A methionine near the end of a helix, with a second methionine right beside it, formed the nonpolar center of this site on a transmembrane protein from Pseudomonadota. Another helix lay to one side and the edge of a strand to the other.

The target sequence, possibly just one domain of the protein: MSGITPQLADSIYSWSHTFLVIGAVLALVGTMGAYWSGGIREKFADERIALNEVETARAKRDAAEANLAQLKLKAELAWRVVTPPQAEVLMTDLRGTGMEVWLTFVGQDPESSHYRAYLNTALMMSGIRTHFFSGYASAVGLQLRGGTDIERNLIISAFSKAQIPLMTSDERSQFGESVVEIIVGSKPPPQLN

The starting design, a minibinder of 63 residues: SEEAEEKVFAAAVALTEAYEASSDNYEEDPENGNSPFTYDDDEEWKKLREAALKIWESFKKNL

Predicted starting complex, target first:
Amino acid sequence: MSGITPQLADSIYSWSHTFLVIGAVLALVGTMGAYWSGGIREKFADERIALNEVETARAKRDAAEANLAQLKLKAELAWRVVTPPQAEVLMTDLRGTGMEVWLTFVGQDPESSHYRAYLNTALMMSGIRTHFFSGYASAVGLQLRGGTDIERNLIISAFSKAQIPLMTSDERSQFGESVVEIIVGSKPPPQLN
Amino acid sequence: SEEAEEKVFAAAVALTEAYEASSDNYEEDPENGNSPFTYDDDEEWKKLREAALKIWESFKKNL
Repeated sequence: MSGITPQLADSIYSWSHTFLVIGAVLALVGTMGAYWSGGIREKFADERIALNEVETARAKRDAAEANLAQLKLKAELAWRVVTPPQAEVLMTDLRGTGMEVWLTFVGQDPESSHYRAYLNTALMMSGIRTHFFSGYASAVGLQLRGGTDIERNLIISAFSKAQIPLMTSDERSQFGESVVEIIVGSKPPPQLN
Repeated sequence: SEEAEEKVFAAAVALTEAYEASSDNYEEDPENGNSPFTYDDDEEWKKLREAALKIWESFKKNL
């Protein structure tokens, strides 16, 4: 008997993530507490305390580096979102343009649908009339098709300022040559350097 | 805080998703996509946009 629904699985994942963060904080506090609870900083023990302070500083640095590496890995694996600074840039650059944009996505890819929703909200708040269609079985990355030269340049400039990667081409939108389409393809694989 | 801003924007995204899910114009077909979704009524579009902005701006006022 499978007792886990998708909603229950999402709730377990969210609480598990919260417990992991709390556990990491408690482990750091416990590590520091172990150093201090076992030692009293007395003057005659200053030489041993100085060595402990060097080792404690090294451990703090190592823990900070491990946390940073974990955060970087989470960011590489995380679903794409439009961050608030990115949304502010899009709103500032695209306000008043009066554009109409189709946001298409990969229907079998929940991540692209999720990112489409973030892009849609940012563009709608900018005053852009958006439409969407899950009309692709496969596509990779954000791709711009169609639109007038003015519309294309506005979008290219705004996305560049927001540091949102956008591939451009001379290909027609599936909705017509003058119709602006942003294809929300699947998340590109991480690049190796 | 940056985390608080992200949650407020995510709330605005959730509002737009809820509106989209309640629309008769949207059908789910994971293989081919369905009927295109568009906001048929300018007034509904304006109301949704204003609601999303209100969520976002309420956060800025509480900073």

Every structure here was predicted, and every change in binding was a model's estimate rather than a measurement. Each round made substitutions in the working design, the best one so far, and they were carried forward only if predicted affinity increased.

## Round 1: E5→Y and P30→N

E5, in the binder's first helix, rested against target P84, while P30, in a binder loop, grazed target Q108. Predicted affinity decreased. The model could not place the variant reliably, so no contacts explained the loss. Removing a proline may have loosened the loop, but neither substitution was tested alone.

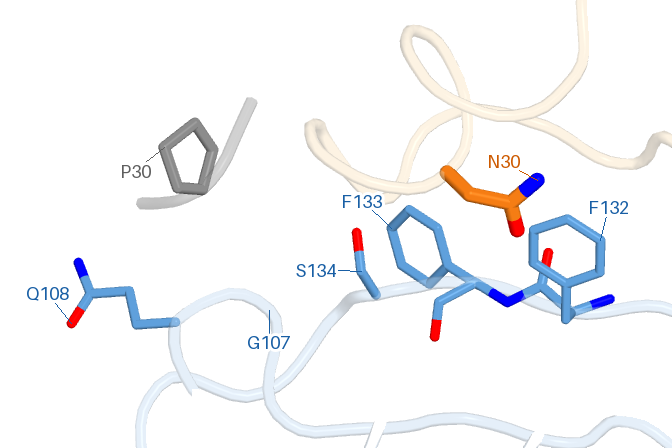
P30→N laid onto the earlier pose, with the old side chain in gray, the new one in orange and target residues, including Q108 and F132, in blue. Only one of the repeated predictions is pictured each time, with dashes for its possible hydrogen bonds; the text counts only contacts that most of the models share.

## Round 2: A10→V and F37→L

Binder A10 brushed target Y118. Binder F37 sat in a strand, where it paired its backbone with target F132 and also lay against that residue. The pair lowered predicted affinity and left the binding pose uncertain. Leucine may have been a poor replacement for a flat ring, or valine may have crowded the first helix against the target.

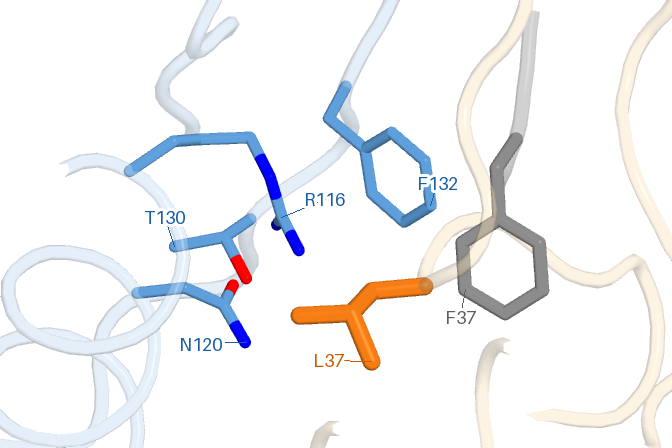
F37→L laid onto the earlier pose, near target R116, N120, T130 and F132.

## Round 3: T38→I

T38, just past that binder strand, touched target H131 and formed a hydrogen bond with it. Predicted affinity increased, and I38 entered the working design.

Isoleucine gave up the hydrogen bond but reached target W102 as well as H131. Next door, binder Y39 gained contact with target R129 and a backbone hydrogen bond to H131. A larger nonpolar side chain probably suited the tryptophan and histidine rings better than a hydroxyl did.

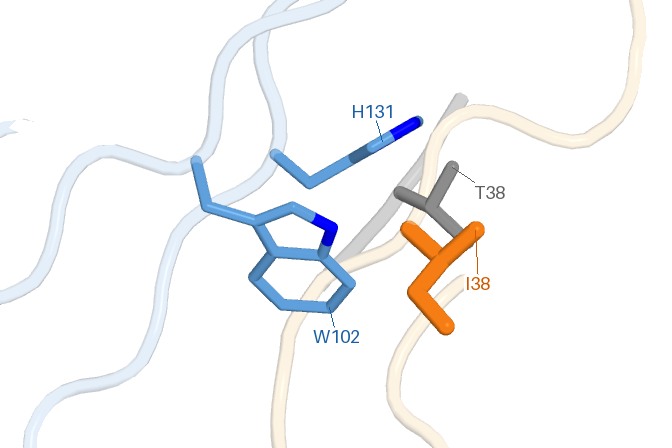
T38→I beside target W102 and H131.

## Round 4: F37→Y

This substitution added a hydroxyl to the binder ring lying against target F132. Predicted affinity fell. Y37 kept both the backbone pairing and the packing, but the binder shifted and its Y39 lost the hydrogen bond to target H131. The position seemed to fit phenylalanine closely enough that a small addition disturbed the neighbors.

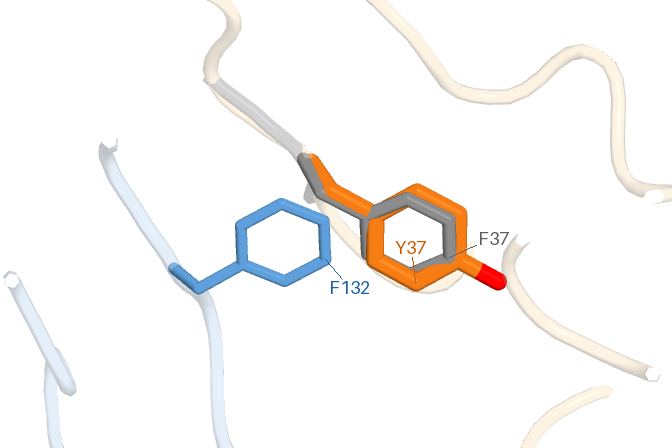
F37→Y at target F132, with the old binder laid onto the new pose.

## Round 5: A12→H, F37→W and R49→T

Binder A12 had only glancing contact with target T121, and F37 paired with target F132. R49, in the binder's second helix, lay along target M124, M125 and G127 and hydrogen-bonded to the backbone of both methionines.

Predicted affinity decreased sharply, and no dependable pose emerged. Threonine was probably too short to replace arginine, and tryptophan may have been too bulky, though their effects could not be separated.

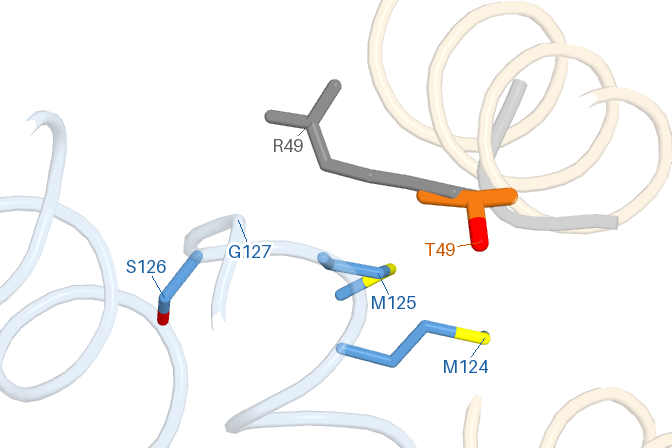
R49→T laid onto the earlier pose, beside target M124 through G127.

## Round 6: E17→Y, Y26→A and W45→D

Binder E17 touched target A117, Y26 touched target F132, and W45 spread across target M124, G127, I128 and R129. A large decrease in predicted affinity followed. The model settled on no clear arrangement, plausibly because the interface had lost aromatic surface and gained a charge beside a methionine.

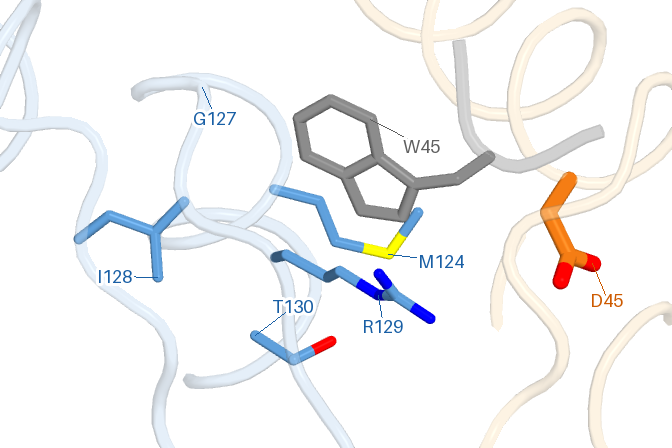
W45→D with target M124 and G127 through T130.

## Round 7: W45→Y and L53→I

Both positions were in the binder's second helix, where W45 covered target M124 and the nearby loop, and L53 met target M125. Predicted affinity dropped steeply.

I53 still met M125, but Y45 reached only M124. The binder moved, and its R49 lost hold of M125. These contacts suggested that the smaller ring could not span the surface tryptophan had covered.

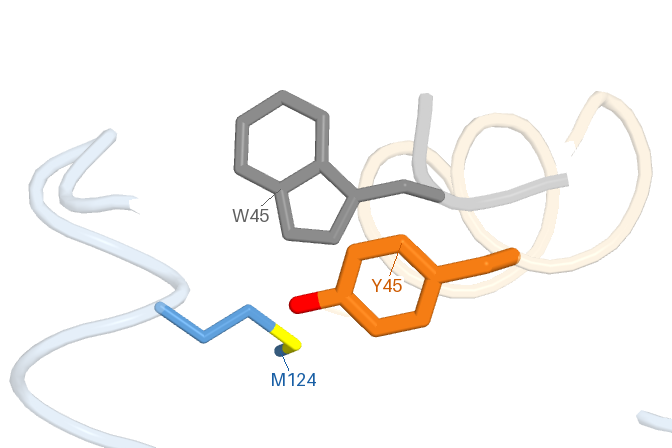
W45→Y at target M124, with the old binder laid onto the new pose.

## Round 8: T16→V and W56→F

Binder T16 hydrogen-bonded to target T121, while W56 lay among target P84, E88, M91 and M125. Together the substitutions raised predicted affinity, and both were kept.

V16 traded the hydrogen bond for contact with target M124, which binder Y39 now touched too. F56 retained the tryptophan's partners and added target A87. Better nonpolar packing around the methionines was a likely reason, although neither substitution could be credited alone.

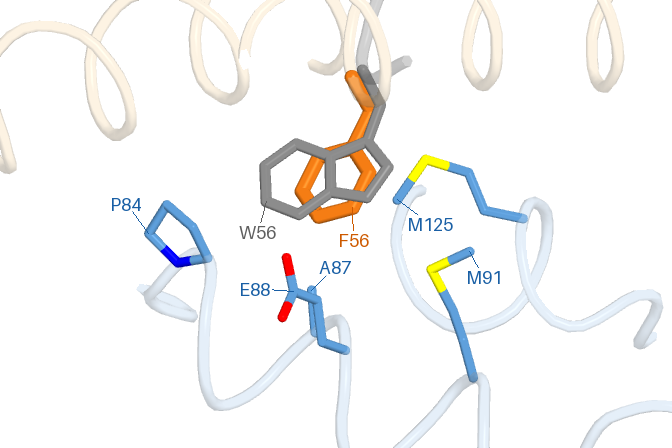
W56→F among target P84, A87, E88, M91 and M125, with the old binder laid onto the new pose.

## Round 9: D42→E and L53→I

Binder D42 formed a salt bridge with target R129, and L53 leaned on target M125. Predicted affinity was essentially unchanged, so the working design stood. E42 and I53 each preserved the old interaction. The apparent tolerance of I53 pointed to W45→Y as the main cause of the loss in round 7.

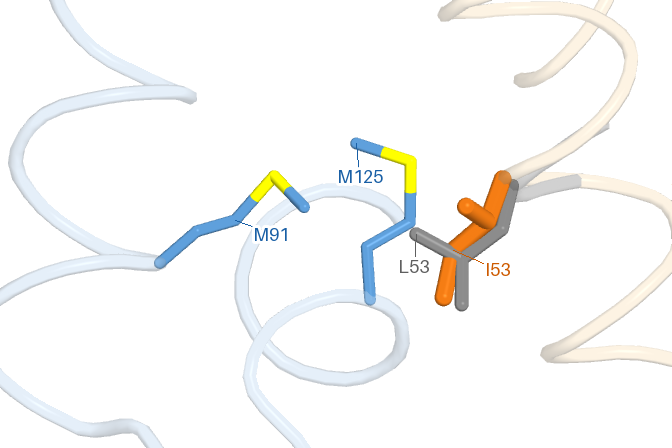
L53→I near target M91 and M125.

## Round 10: W45→Y and L53→P

Binder W45 stretched from target M124 to R129, and L53 sat against target M125. Predicted affinity decreased greatly, with no trustworthy pose to inspect. Beyond the likely cost of the smaller ring, proline may have distorted the second helix, since it lacks the backbone NH that helical hydrogen bonding needs.

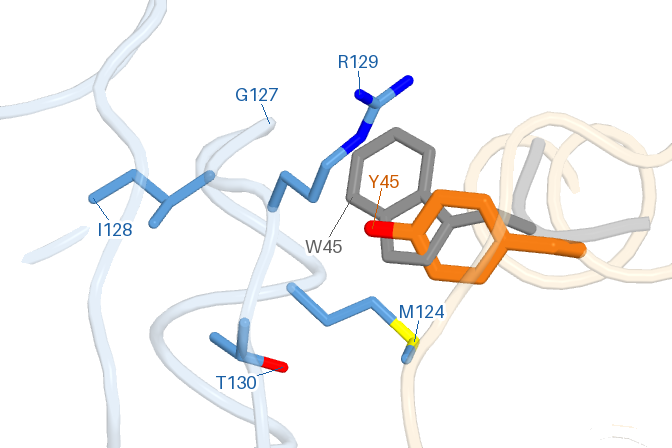
W45→Y with target M124 and G127 through T130.

## Round 11: A11→L and E17→R

In the binder's first helix, A11 had no lasting contact with the target and E17 touched target A117. Predicted affinity held about level, and neither substitution was adopted.

The pose shifted, with L11 still lacking a partner. R17 kept A117 and hydrogen-bonded to target S113, but it also approached the positive charge of target R116. The gain and the repulsion may have canceled.

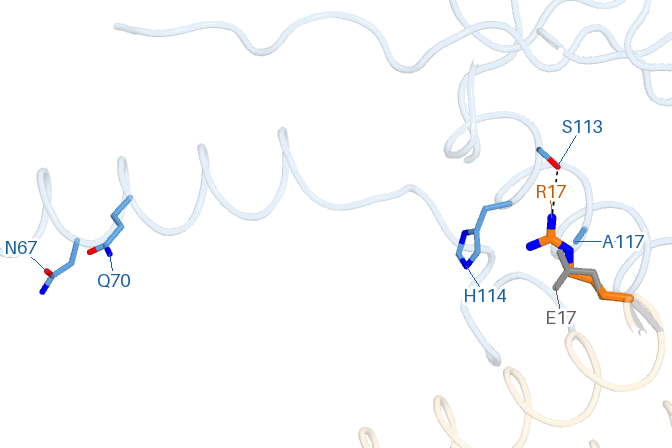
E17→R with target residues including S113, H114 and A117.

## Round 12: E6→G and F56→Y

Binder E6 rested on target P84, and F56 contacted target P84, A87, E88, M91 and M125. There was no appreciable change in predicted affinity. In a shifted pose, Y56 gained a hydrogen bond to E88 but lost A87, while G6 nearly let go of P84. These differences may have offset one another.

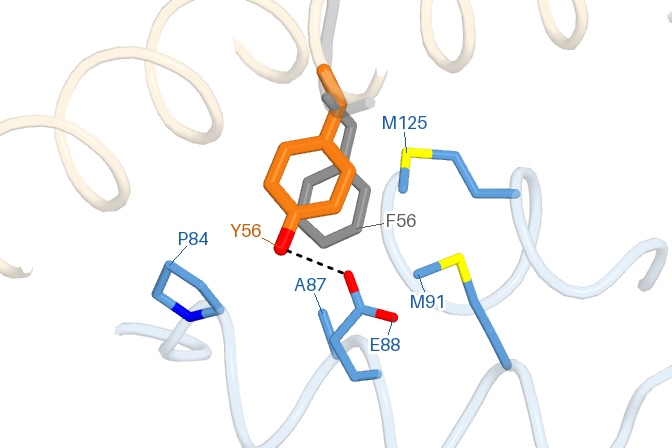
F56→Y among target P84, A87, E88, M91 and M125.

## Round 13: Y39→P

Y39, in a binder loop, touched target M124 and R129 and made backbone hydrogen bonds to R129 and H131. This single substitution caused a large decrease in predicted affinity.

The binder took up a different pose, in which P39 had no stable contact. Proline removed the aromatic ring and the backbone NH at once, probably undoing both the packing and the attachment to the target strand.

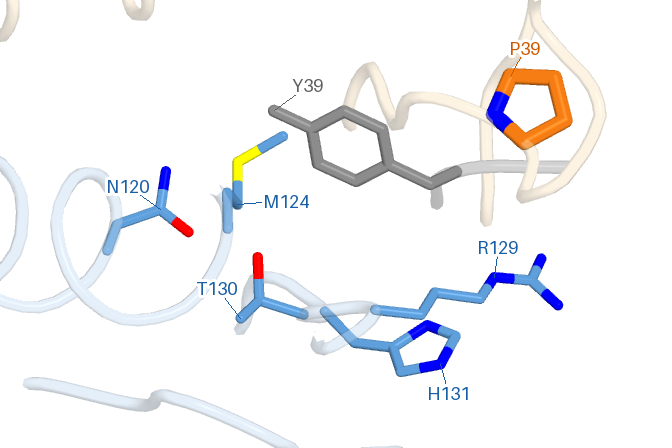
Y39→P near target N120, M124 and R129 through H131.

## Round 14: R49→L

Binder R49 hydrogen-bonded to the backbone of target M124 and M125 and lay against them and G127. With leucine there, predicted affinity decreased.

L49 still touched both methionines, but the hydrogen bonds and the G127 contact disappeared, and the pose shifted. Backbone carbonyls are left exposed at the end of a helix, which likely made a long, positive hydrogen-bond donor more useful than packing alone.

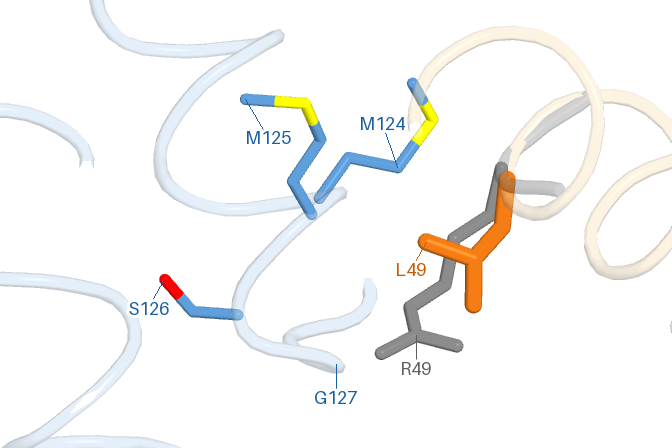
R49→L beside target M124 through G127.

## Round 15: A14→D, N32→T and P36→E

Binder A14 and N32 had no consistent partners on the target, whereas P36, in the binder strand, touched target W102 and F133. Predicted affinity increased, and all three substitutions were carried forward.

D14 and T32 still lacked steady contacts, and E36 kept only W102. Neighboring binder S35, however, gained backbone hydrogen bonding with target S134. Removing proline may have let the strands pair further, but no variant isolated that effect.

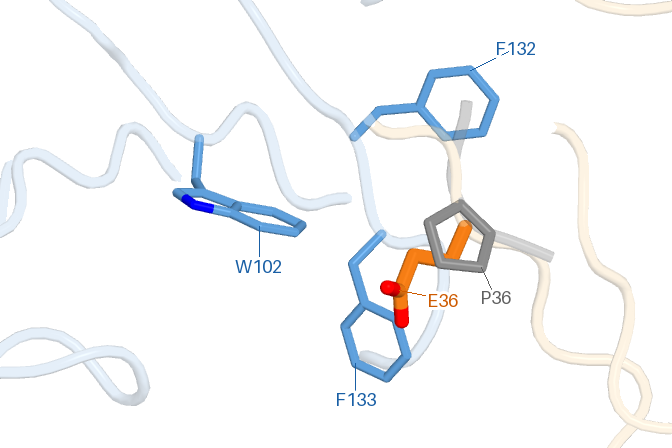
P36→E near target W102, F132 and F133.

## The resulting design

The best design came from round 15 and carried A14→D, T16→V, N32→T, P36→E, T38→I and W56→F. Its predicted affinity was far higher than that of the start, and its interface was modelled with confidence.

Its sequence: SEEAEEKVFAAAVDLVEAYEASSDNYEEDPETGNSEFIYDDDEEWKKLREAALKIFESFKKNL

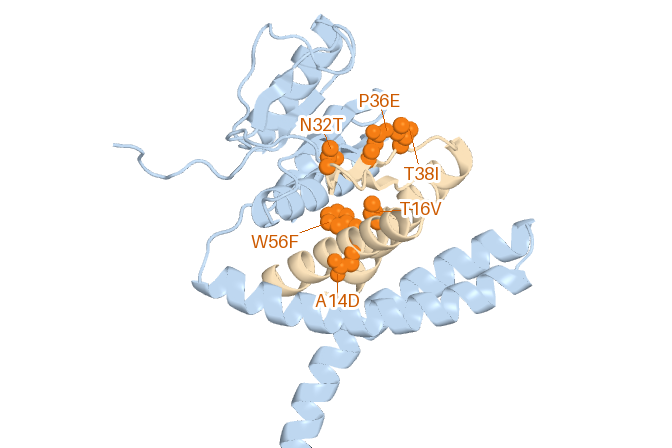
The whole final complex, with the target in pale blue, the binder in pale orange and the side chains that differ from the start as orange spheres.

## What the predictions favored

Around target M124, M125 and the adjoining helical surface, the predictions favored nonpolar cover. Binder F9, V13, V16, L48, L53 and F56 supplied it, together with the broad tryptophan ring at position 45. Arginine at binder position 49 was preferred for reaching the backbone at the end of the target helix.

Along the target strand, they favored backbone hydrogen bonds from binder S35, F37 and Y39, with phenylalanine at 37 and a nonpolar branched side chain at 38. At the rim, binder E17 and E20 paired with target R116, binder D42 with target R129, and binder K60 with target E88, though none of these salt bridges was tested alone.

The changes to avoid were proline at binder position 39, tyrosine at 37 and leucine at 49. On the less direct evidence of combined substitutions, the predictions also disfavored a smaller side chain at 45, leucine or tryptophan at 37, and possibly proline within the second helix.